# Editing an antibody against a tapeworm cystatin domain

The starting design was an antibody Fv, a pair of heavy-chain and light-chain variable domains, set against a cystatin domain-containing protein from the tapeworm family Diphyllobothriidae. All structures and binding effects here were predicted by computer, and none was measured in an experiment.

Target: MPGGWRPLSQVEMNSETFREAVTASLEELGDESRGCCSYFLQKVLSGTQQTVAGVRYEWFMKVYPVLLSSNRGCAEVCNAASEETPTYSASAWVKPYADPKKVEVSVRQV

Starting design: VH: QVQLQESGPGLVKPSQTLSLTCSFSGFSLTPKYLVVGWIRQPSGKGLEWLAHILVNDDKFYNPSLKSRLTISKDTSKNQVSLKITSVTAADTAVYFCARLGSVGLPDSSWGQGTLVTVSS VL: DIQMTQSTSSLSASVGDRVTITCRASQSESLVVNWYQQKPGKAVKLLIYWVSSLQSGVPSRFSGSGSGTDYTLTISSLQQEDFATYFCQQSDITSMTFGQGTKLEIK

Residues are numbered sequentially along each chain, without a standard antibody scheme. The heavy chain sat mainly on the target's strands. In its first binding loop, CDR-H1, Leu34 and Val35 lay against target Phe40, while CDR-H2 covered target Tyr64, Val66 and Leu67.

The light chain reached the helical region, where its Trp50 hydrogen-bonded to target Asn14 and rested among target Arg19, Val22 and the strand residue Leu41. Light-chain Ile93 joined the heavy chain around target Phe40 and Tyr64. This was the first working design, the best so far against which a trial was judged.

## Trial 1: heavy-chain Leu54 to Arg and Asp58 to Lys

In CDR-H2, Leu54 lay against target Val66 and Asp58 hydrogen-bonded to target Tyr64. With both made positively charged, predicted binding fell far below that of the working design.

The variant could not be placed reliably, so its contacts were unknown. Putting charge into a hydrophobic contact while removing a hydrogen-bond acceptor may have disrupted the fit.

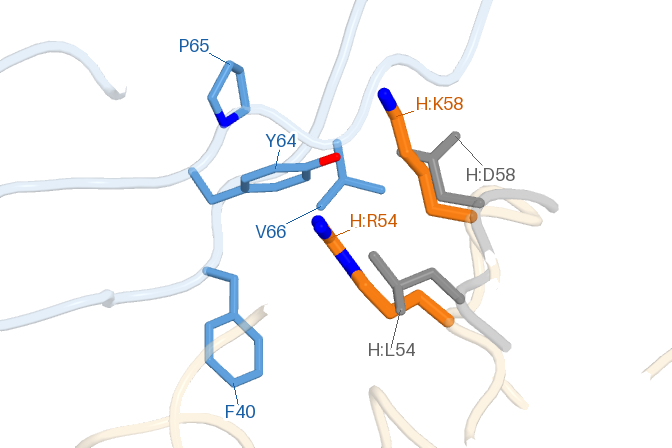
Heavy-chain Leu54 to Arg and Asp58 to Lys are overlaid on the earlier pose, with old side chains gray, new ones orange, and target Phe40, Tyr64, Pro65 and Val66 blue. Only one of the repeated predictions is pictured each time, with dashes for its possible hydrogen bonds; some don't hold up in repeat predictions, and the text doesn't count them.

## Trial 2: heavy-chain Asn56 to Ile and Ser102 to Tyr

Asn56 in CDR-H2 touched target Val66 and Leu67 and hydrogen-bonded to the Leu67 backbone. Ser102 in CDR-H3 only grazed target Phe40. The effect of these edits was a large drop in modelled binding.

Again, no dependable structure emerged. An isoleucine side chain cannot hydrogen-bond, which suggests one cause, though the bulky tyrosine may have contributed.

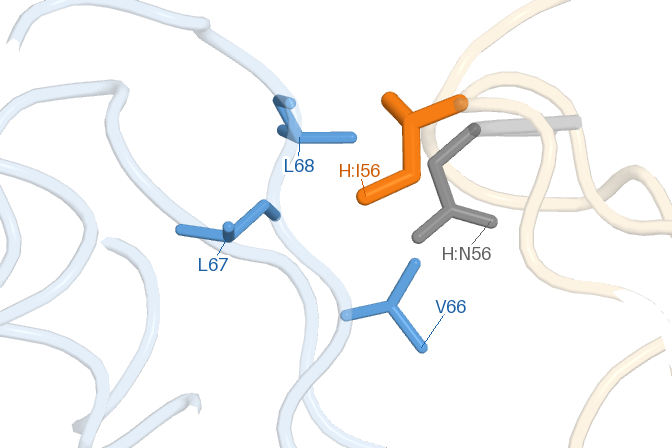
Heavy-chain Asn56 to Ile is shown beside target Val66, Leu67 and Leu68.

## Trial 3: heavy-chain Leu54 to Tyr and Asn56 to Leu

Both original residues leaned on target Val66, and Asn56 also held the backbone of target Leu67. Under these edits, predicted binding was severely impaired.

The placement was too uncertain to read contacts from. The missing amide and crowding by the new ring were both plausible causes.

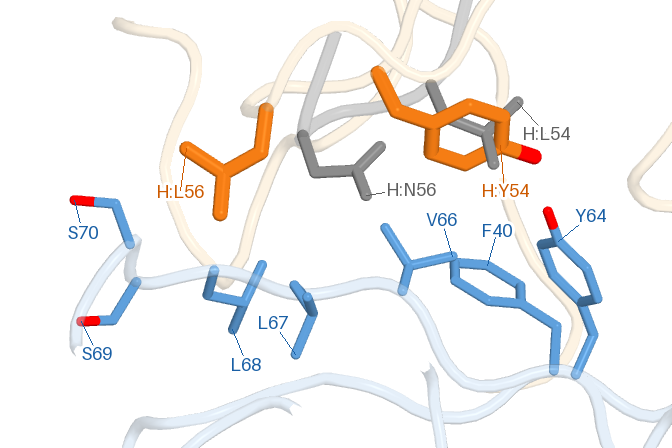
Heavy-chain Leu54 to Tyr and Asn56 to Leu appear with target Phe40, Tyr64 and Val66 through Ser70.

## Trial 4: heavy-chain Gly104 to Ile and light-chain Ser52 to Leu

Gly104 in CDR-H3 had no lasting contact with the target, and Ser52 in CDR-L2 only brushed target Asn14. When the larger residues were introduced, predicted binding improved greatly, and both were carried into the working design.

Heavy-chain Ile104 now met Leu26 on the target's helix, and light-chain Leu52 settled against target Asn14, although heavy-chain Leu54 left target Val66. Filling unused space with nonpolar side chains probably helped, but the credit could not be divided between the edits.

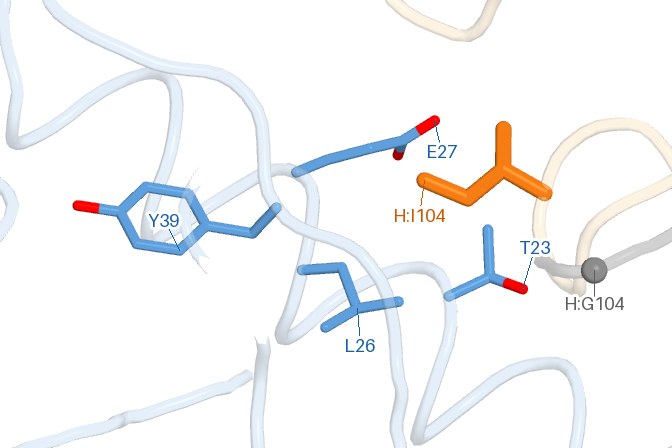
Heavy-chain Gly104 to Ile is shown near target Thr23, Leu26, Glu27 and Tyr39, with the old binder overlaid on the new pose.

## Trial 5: heavy-chain Val55 to Met and light-chain Asp92 to His

Val55 in CDR-H2 skimmed target Val66 and Leu68, while Asp92 in CDR-L3 touched and hydrogen-bonded to target Gln42. Computed affinity worsened sharply.

Heavy-chain Met55 reached target Leu68, and light-chain His92 stayed against Gln42 without the hydrogen bond. The extra hydrophobic contact may have been too little to offset that loss.

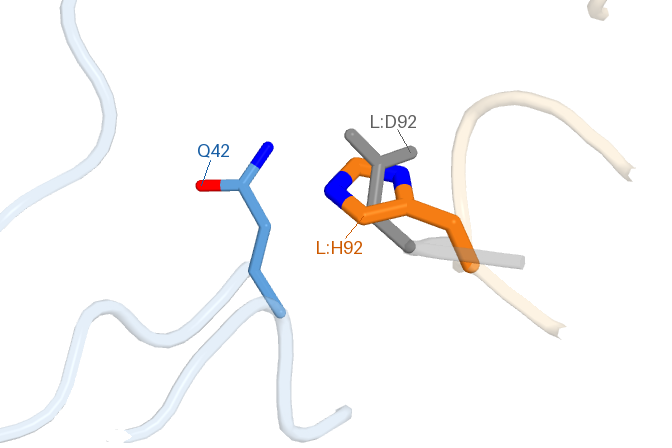
Light-chain Asp92 to His is shown beside target Gln42.

## Trial 6: heavy-chain Asn56 to Gln and Ile104 to Leu

Asn56 bonded to the backbone of target Leu67, and Ile104 rested on target Leu26. This conservative pair of edits was predicted to be a large regression from the working design.

Heavy-chain Gln56, one carbon longer, bonded to the backbone of target Leu68 instead. Heavy-chain Leu104 touched target Thr23, Leu26 and Glu27, while light-chain Trp50 lost its bond to target Asn14. The edited residues had ample contact, so altered geometry may have been the problem.

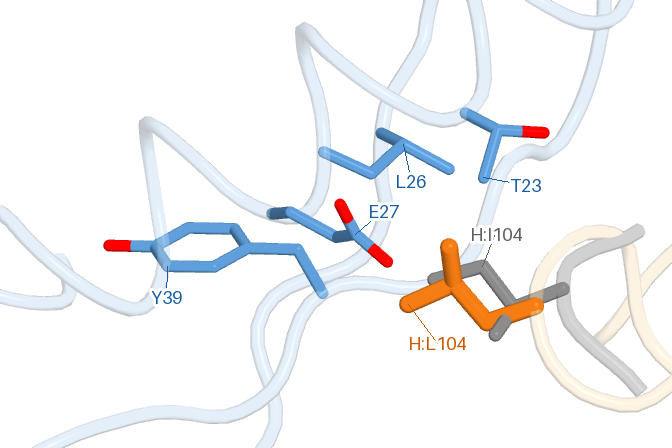
Heavy-chain Ile104 to Leu appears with target Thr23, Leu26, Glu27 and Tyr39.

## Trial 7: heavy-chain Val103 to Thr and light-chain Leu31 to Trp

Val103 in CDR-H3 sat against target Leu41, and Leu31 in CDR-L1 hardly reached target Asn14. With these edits, predicted binding went down, though less steeply than in the previous trial.

Heavy-chain Thr103 kept the Leu41 contact. Light-chain Trp31 reached target Val22 and Leu41, while light-chain Trp50 lost Leu41 and its bond to Asn14. The tryptophans may have competed for space, and threonine's hydroxyl may have suited the hydrophobic patch poorly.

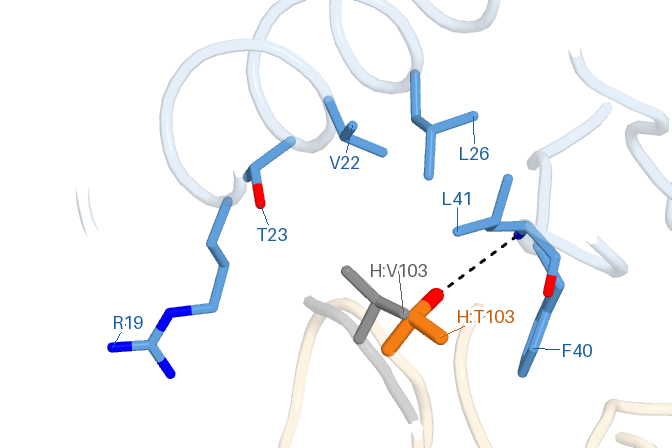
Heavy-chain Val103 to Thr is shown among target Arg19, Val22, Thr23, Leu26, Phe40 and Leu41.

## Trial 8: heavy-chain Asn56 to Tyr and light-chain Asp92 to Gln

Both original residues made hydrogen bonds, Asn56 to the target's Leu67 backbone and Asp92 to target Gln42. Replacing them greatly reduced modelled binding.

Heavy-chain Tyr56 lay on target Leu68, light-chain Gln92 only skimmed target Gln42 and Lys43, and neither bond survived. New contacts elsewhere with target Tyr64 and Met13 apparently could not make up for this and for looser packing at target Ser38 and Phe40.

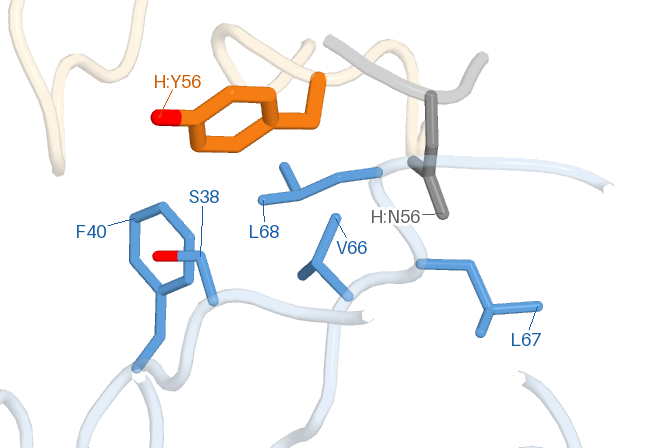
Heavy-chain Asn56 to Tyr appears with target Ser38, Phe40 and Val66 through Leu68.

## Trial 9: heavy-chain Tyr33 to Val and light-chain Leu52 to Ser

Tyr33 in CDR-H1 covered target Ser38 and Phe40, and Leu52 rested on target Asn14. With the smaller residues, expected binding was badly impaired.

Heavy-chain Val33 made no consistent contact, and light-chain Ser52 only brushed Asn14. Heavy-chain Pro31 took over from its neighbour Lys32 at target Ser38 and Leu68. The aromatic ring may have helped position this loop, although its loss was not tested alone.

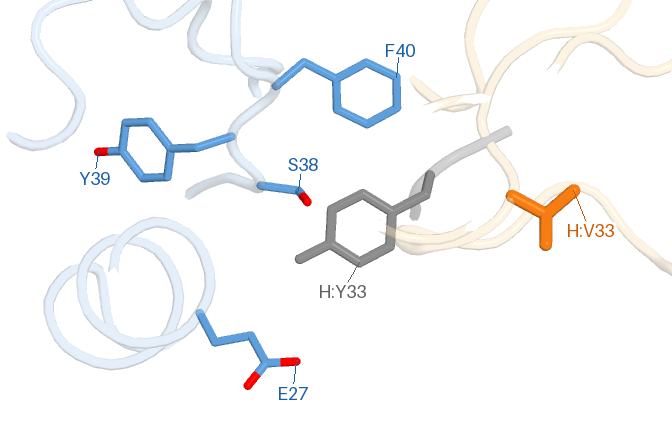
Heavy-chain Tyr33 to Val is shown near target Glu27, Ser38, Tyr39 and Phe40.

## Trial 10: heavy-chain Ser102 to Trp and light-chain Glu29 to Ile

In the working design, Ser102 now lay against target Phe40, and Glu29 in CDR-L1 formed a salt bridge with target Lys43. When these edits went in, predicted binding held about steady, and they were not carried forward.

Heavy-chain Trp102 kept Phe40 and hydrogen-bonded to the backbone of target Leu41. Light-chain Ile29 gave up the salt bridge and only grazed target Gln10, while light-chain Leu31 gained target Met13 and Val44. Gains and losses may have cancelled, or neither edit may have mattered much.

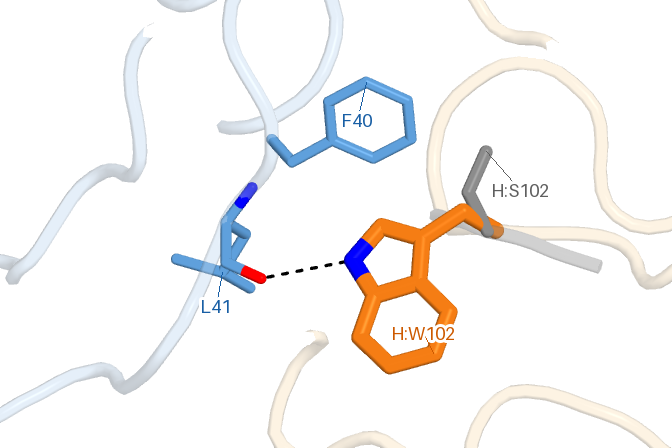
Heavy-chain Ser102 to Trp is shown beside target Phe40 and Leu41.

## Trial 11: heavy-chain Leu54 to Thr and light-chain Thr94 to Val

Leu54 by now rested on target Tyr64, while Thr94 in CDR-L3 lay at the fringe of target Gln42 and Tyr64. Computed affinity came out far worse.

Light-chain Val94 gained contact with Tyr64, but heavy-chain Thr54 lost its hold, and light-chain Trp50 lost target Leu41 and its bond to target Asn14. Threonine was perhaps too short and polar to stand in for leucine.

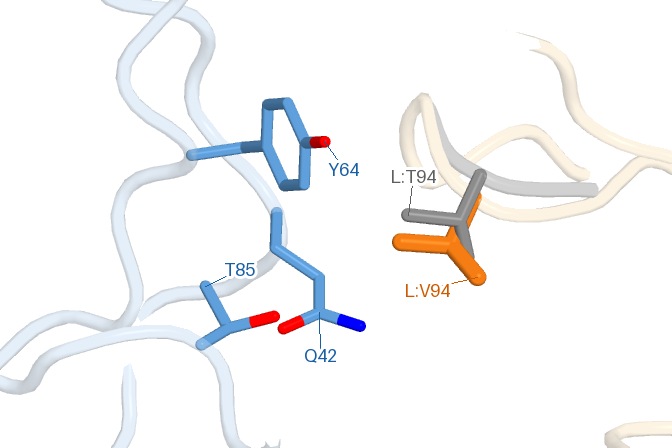
Light-chain Thr94 to Val appears with target Gln42, Tyr64 and Thr85.

## Trial 12: heavy-chain Leu34 to Phe and Ile104 to Glu

Leu34 had only a glancing contact with target Phe40 in the working design, while Ile104 sat on target Leu26. The prediction was a large step backward.

Heavy-chain Phe34 gained no firmer contact, and heavy-chain Glu104 left Leu26, merely brushing target Thr23. Heavy-chain Lys32 also lost target Ser38 and Leu68. A carboxylate probably suited the nonpolar Leu26 poorly, and the added ring may have disturbed CDR-H1.

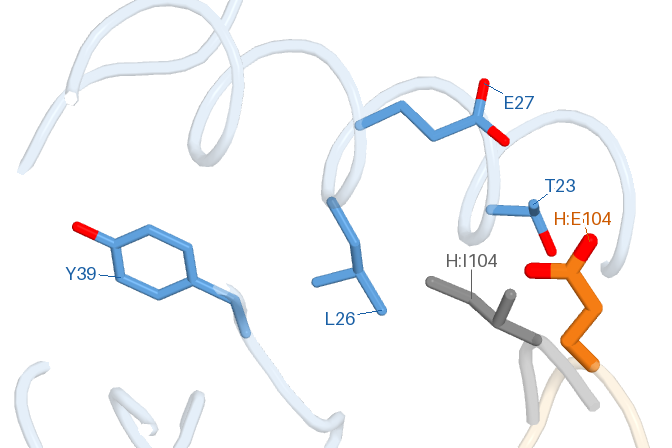
Heavy-chain Ile104 to Glu is shown near target Thr23, Leu26, Glu27 and Tyr39.

## Trial 13: heavy-chain Asn56 to Leu and Asp58 to Thr

Asn56 and Asp58 tied CDR-H2 to the target's Leu67 backbone and Tyr64, respectively. With both replaced, predicted binding dropped far below that of the working design.

Heavy-chain Leu56 lay along target Leu67, Leu68 and Ser69, and heavy-chain Thr58 scarcely reached target Val66. Heavy-chain Leu54 shifted from target Tyr64 to Phe40. The lost hydrogen bonds had probably aligned the loop in a way that packing alone could not.

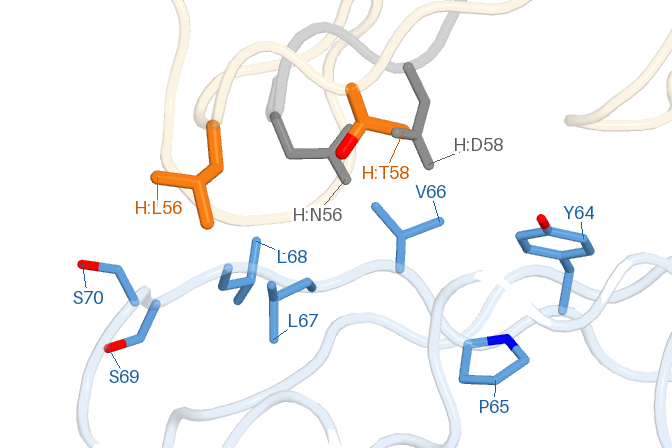
Heavy-chain Asn56 to Leu and Asp58 to Thr appear along target Tyr64 through Ser70.

## Trial 14: heavy-chain Ile104 to Val and light-chain Trp50 to Tyr

Ile104 touched target Leu26, and Trp50 in CDR-L2 engaged target Asn14, Arg19, Val22 and Leu41. Shrinking both did essentially nothing to modelled binding, and the working design stayed as it was.

Heavy-chain Val104 moved to target Thr23, and light-chain Tyr50 retained only Arg19. Compensation may have come from heavy-chain Val103, which picked up Val22, and light-chain Tyr71, which hydrogen-bonded to target Gln10.

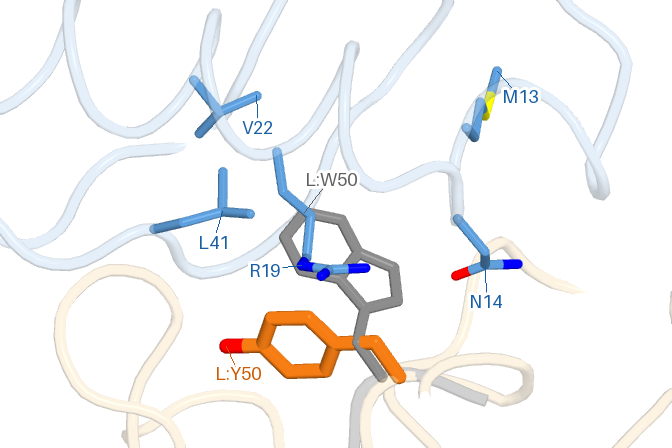
Light-chain Trp50 to Tyr is shown among target Met13, Asn14, Arg19, Val22 and Leu41.

## Trial 15: heavy-chain Asn56 to Leu and light-chain Asp92 to Ser

Asn56 held the target's Leu67 backbone, and Asp92 held target Gln42. Under these edits, predicted binding was heavily impaired.

Heavy-chain Leu56 again lay along target Leu67 through Ser69, light-chain Ser92 had no stable contact, and heavy-chain Lys32 lost target Ser38 and Leu68. The missing polar contacts were a likely cause, as in trial 8.

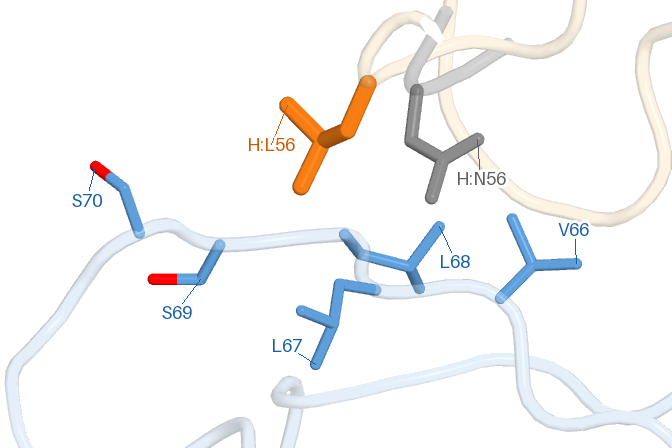
Heavy-chain Asn56 to Leu is shown beside target Val66 through Ser70.

## Trial 16: light-chain Glu29 to Ile and Leu31 to Val

Glu29 formed the salt bridge to target Lys43, and Leu31 only grazed target Asn14. When these edits were introduced, predicted binding improved, and both joined the working design.

Light-chain Ile29 just brushed target Gln10, while light-chain Val31 settled on target Met13. Light-chain Trp50 traded its bond to Asn14 for one to the Met13 backbone and gained target Phe18. The compact valine may have let Trp50 seat better, although neither edit was tested alone.

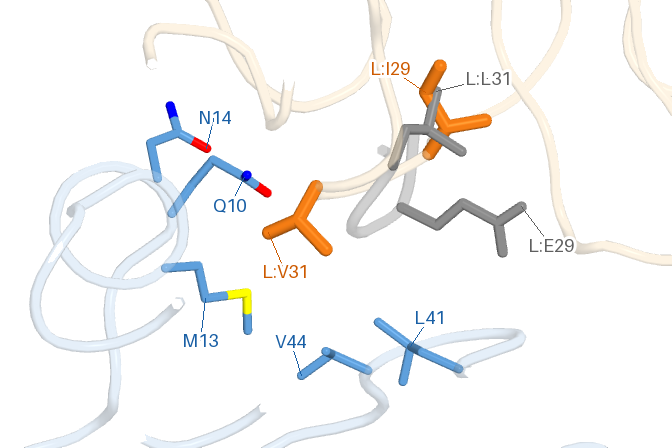
Light-chain Glu29 to Ile and Leu31 to Val appear with target Gln10, Met13, Asn14, Leu41 and Val44, with the old binder overlaid on the new pose.

## Trial 17: light-chain Val31 to Met and Ile93 to Asn

Val31 rested on target Met13, and Ile93 in CDR-L3 spanned target Phe40, Gln42 and Tyr64. Computed affinity worsened greatly.

Light-chain Met31 moved to target Val44, light-chain Asn93 kept only Phe40, and light-chain Trp50 lost target Phe18. A polar amide probably suited the aromatic patch less well, and the longer methionine may have unsettled Trp50.

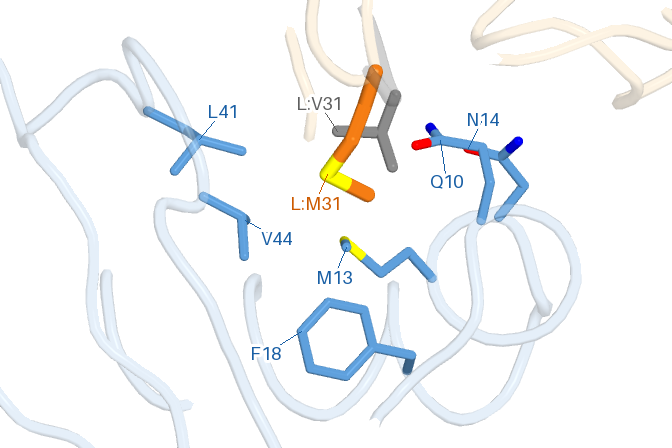
Light-chain Val31 to Met is shown among target Gln10, Met13, Asn14, Phe18, Leu41 and Val44.

## The resulting design

The best design overall came from trial 16. It carried heavy-chain Gly104 to Ile together with light-chain Glu29 to Ile, Leu31 to Val and Ser52 to Leu. Its predicted binding ranked far above the start's, and its interface was modelled with confidence.

Final design: VH: QVQLQESGPGLVKPSQTLSLTCSFSGFSLTPKYLVVGWIRQPSGKGLEWLAHILVNDDKFYNPSLKSRLTISKDTSKNQVSLKITSVTAADTAVYFCARLGSVILPDSSWGQGTLVTVSS VL: DIQMTQSTSSLSASVGDRVTITCRASQSISVVVNWYQQKPGKAVKLLIYWVLSLQSGVPSRFSGSGSGTDYTLTISSLQQEDFATYFCQQSDITSMTFGQGTKLEIK

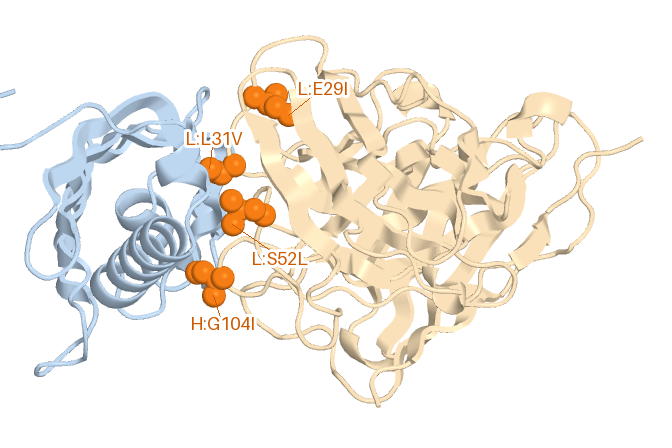
The whole final complex is shown with the target pale blue, the binder pale orange and side chains that differ from the start as orange spheres.

## What this target wants from a binder

Because edits came in pairs, preferences at single positions remain inferences. Along the target's strands, the predictions favored well-placed polar groups: heavy-chain Asn56 at the Leu67 backbone, heavy-chain Asp58 at Tyr64 and light-chain Asp92 at Gln42. Around target Phe40 and Tyr64, they favored aromatic or aliphatic cover from heavy-chain Tyr33 and Leu54 and light-chain Ile93. Every variant that replaced any of these binder residues ranked far worse.

On the helical side, the predictions favored branched hydrophobic residues: heavy-chain Val103 and Ile104 at target Leu26, light-chain Val31 at target Met13 and light-chain Leu52 at target Asn14. Light-chain Trp50 made broad contact there, though tyrosine was tolerated alongside valine at heavy-chain 104. The salt bridge to target Lys43 appeared dispensable.

The predictions argued against charge at heavy-chain 54 or 104, long or bulky side chains at light-chain 31, and trading the hydrogen bonds of CDR-H2 for more hydrophobic contact.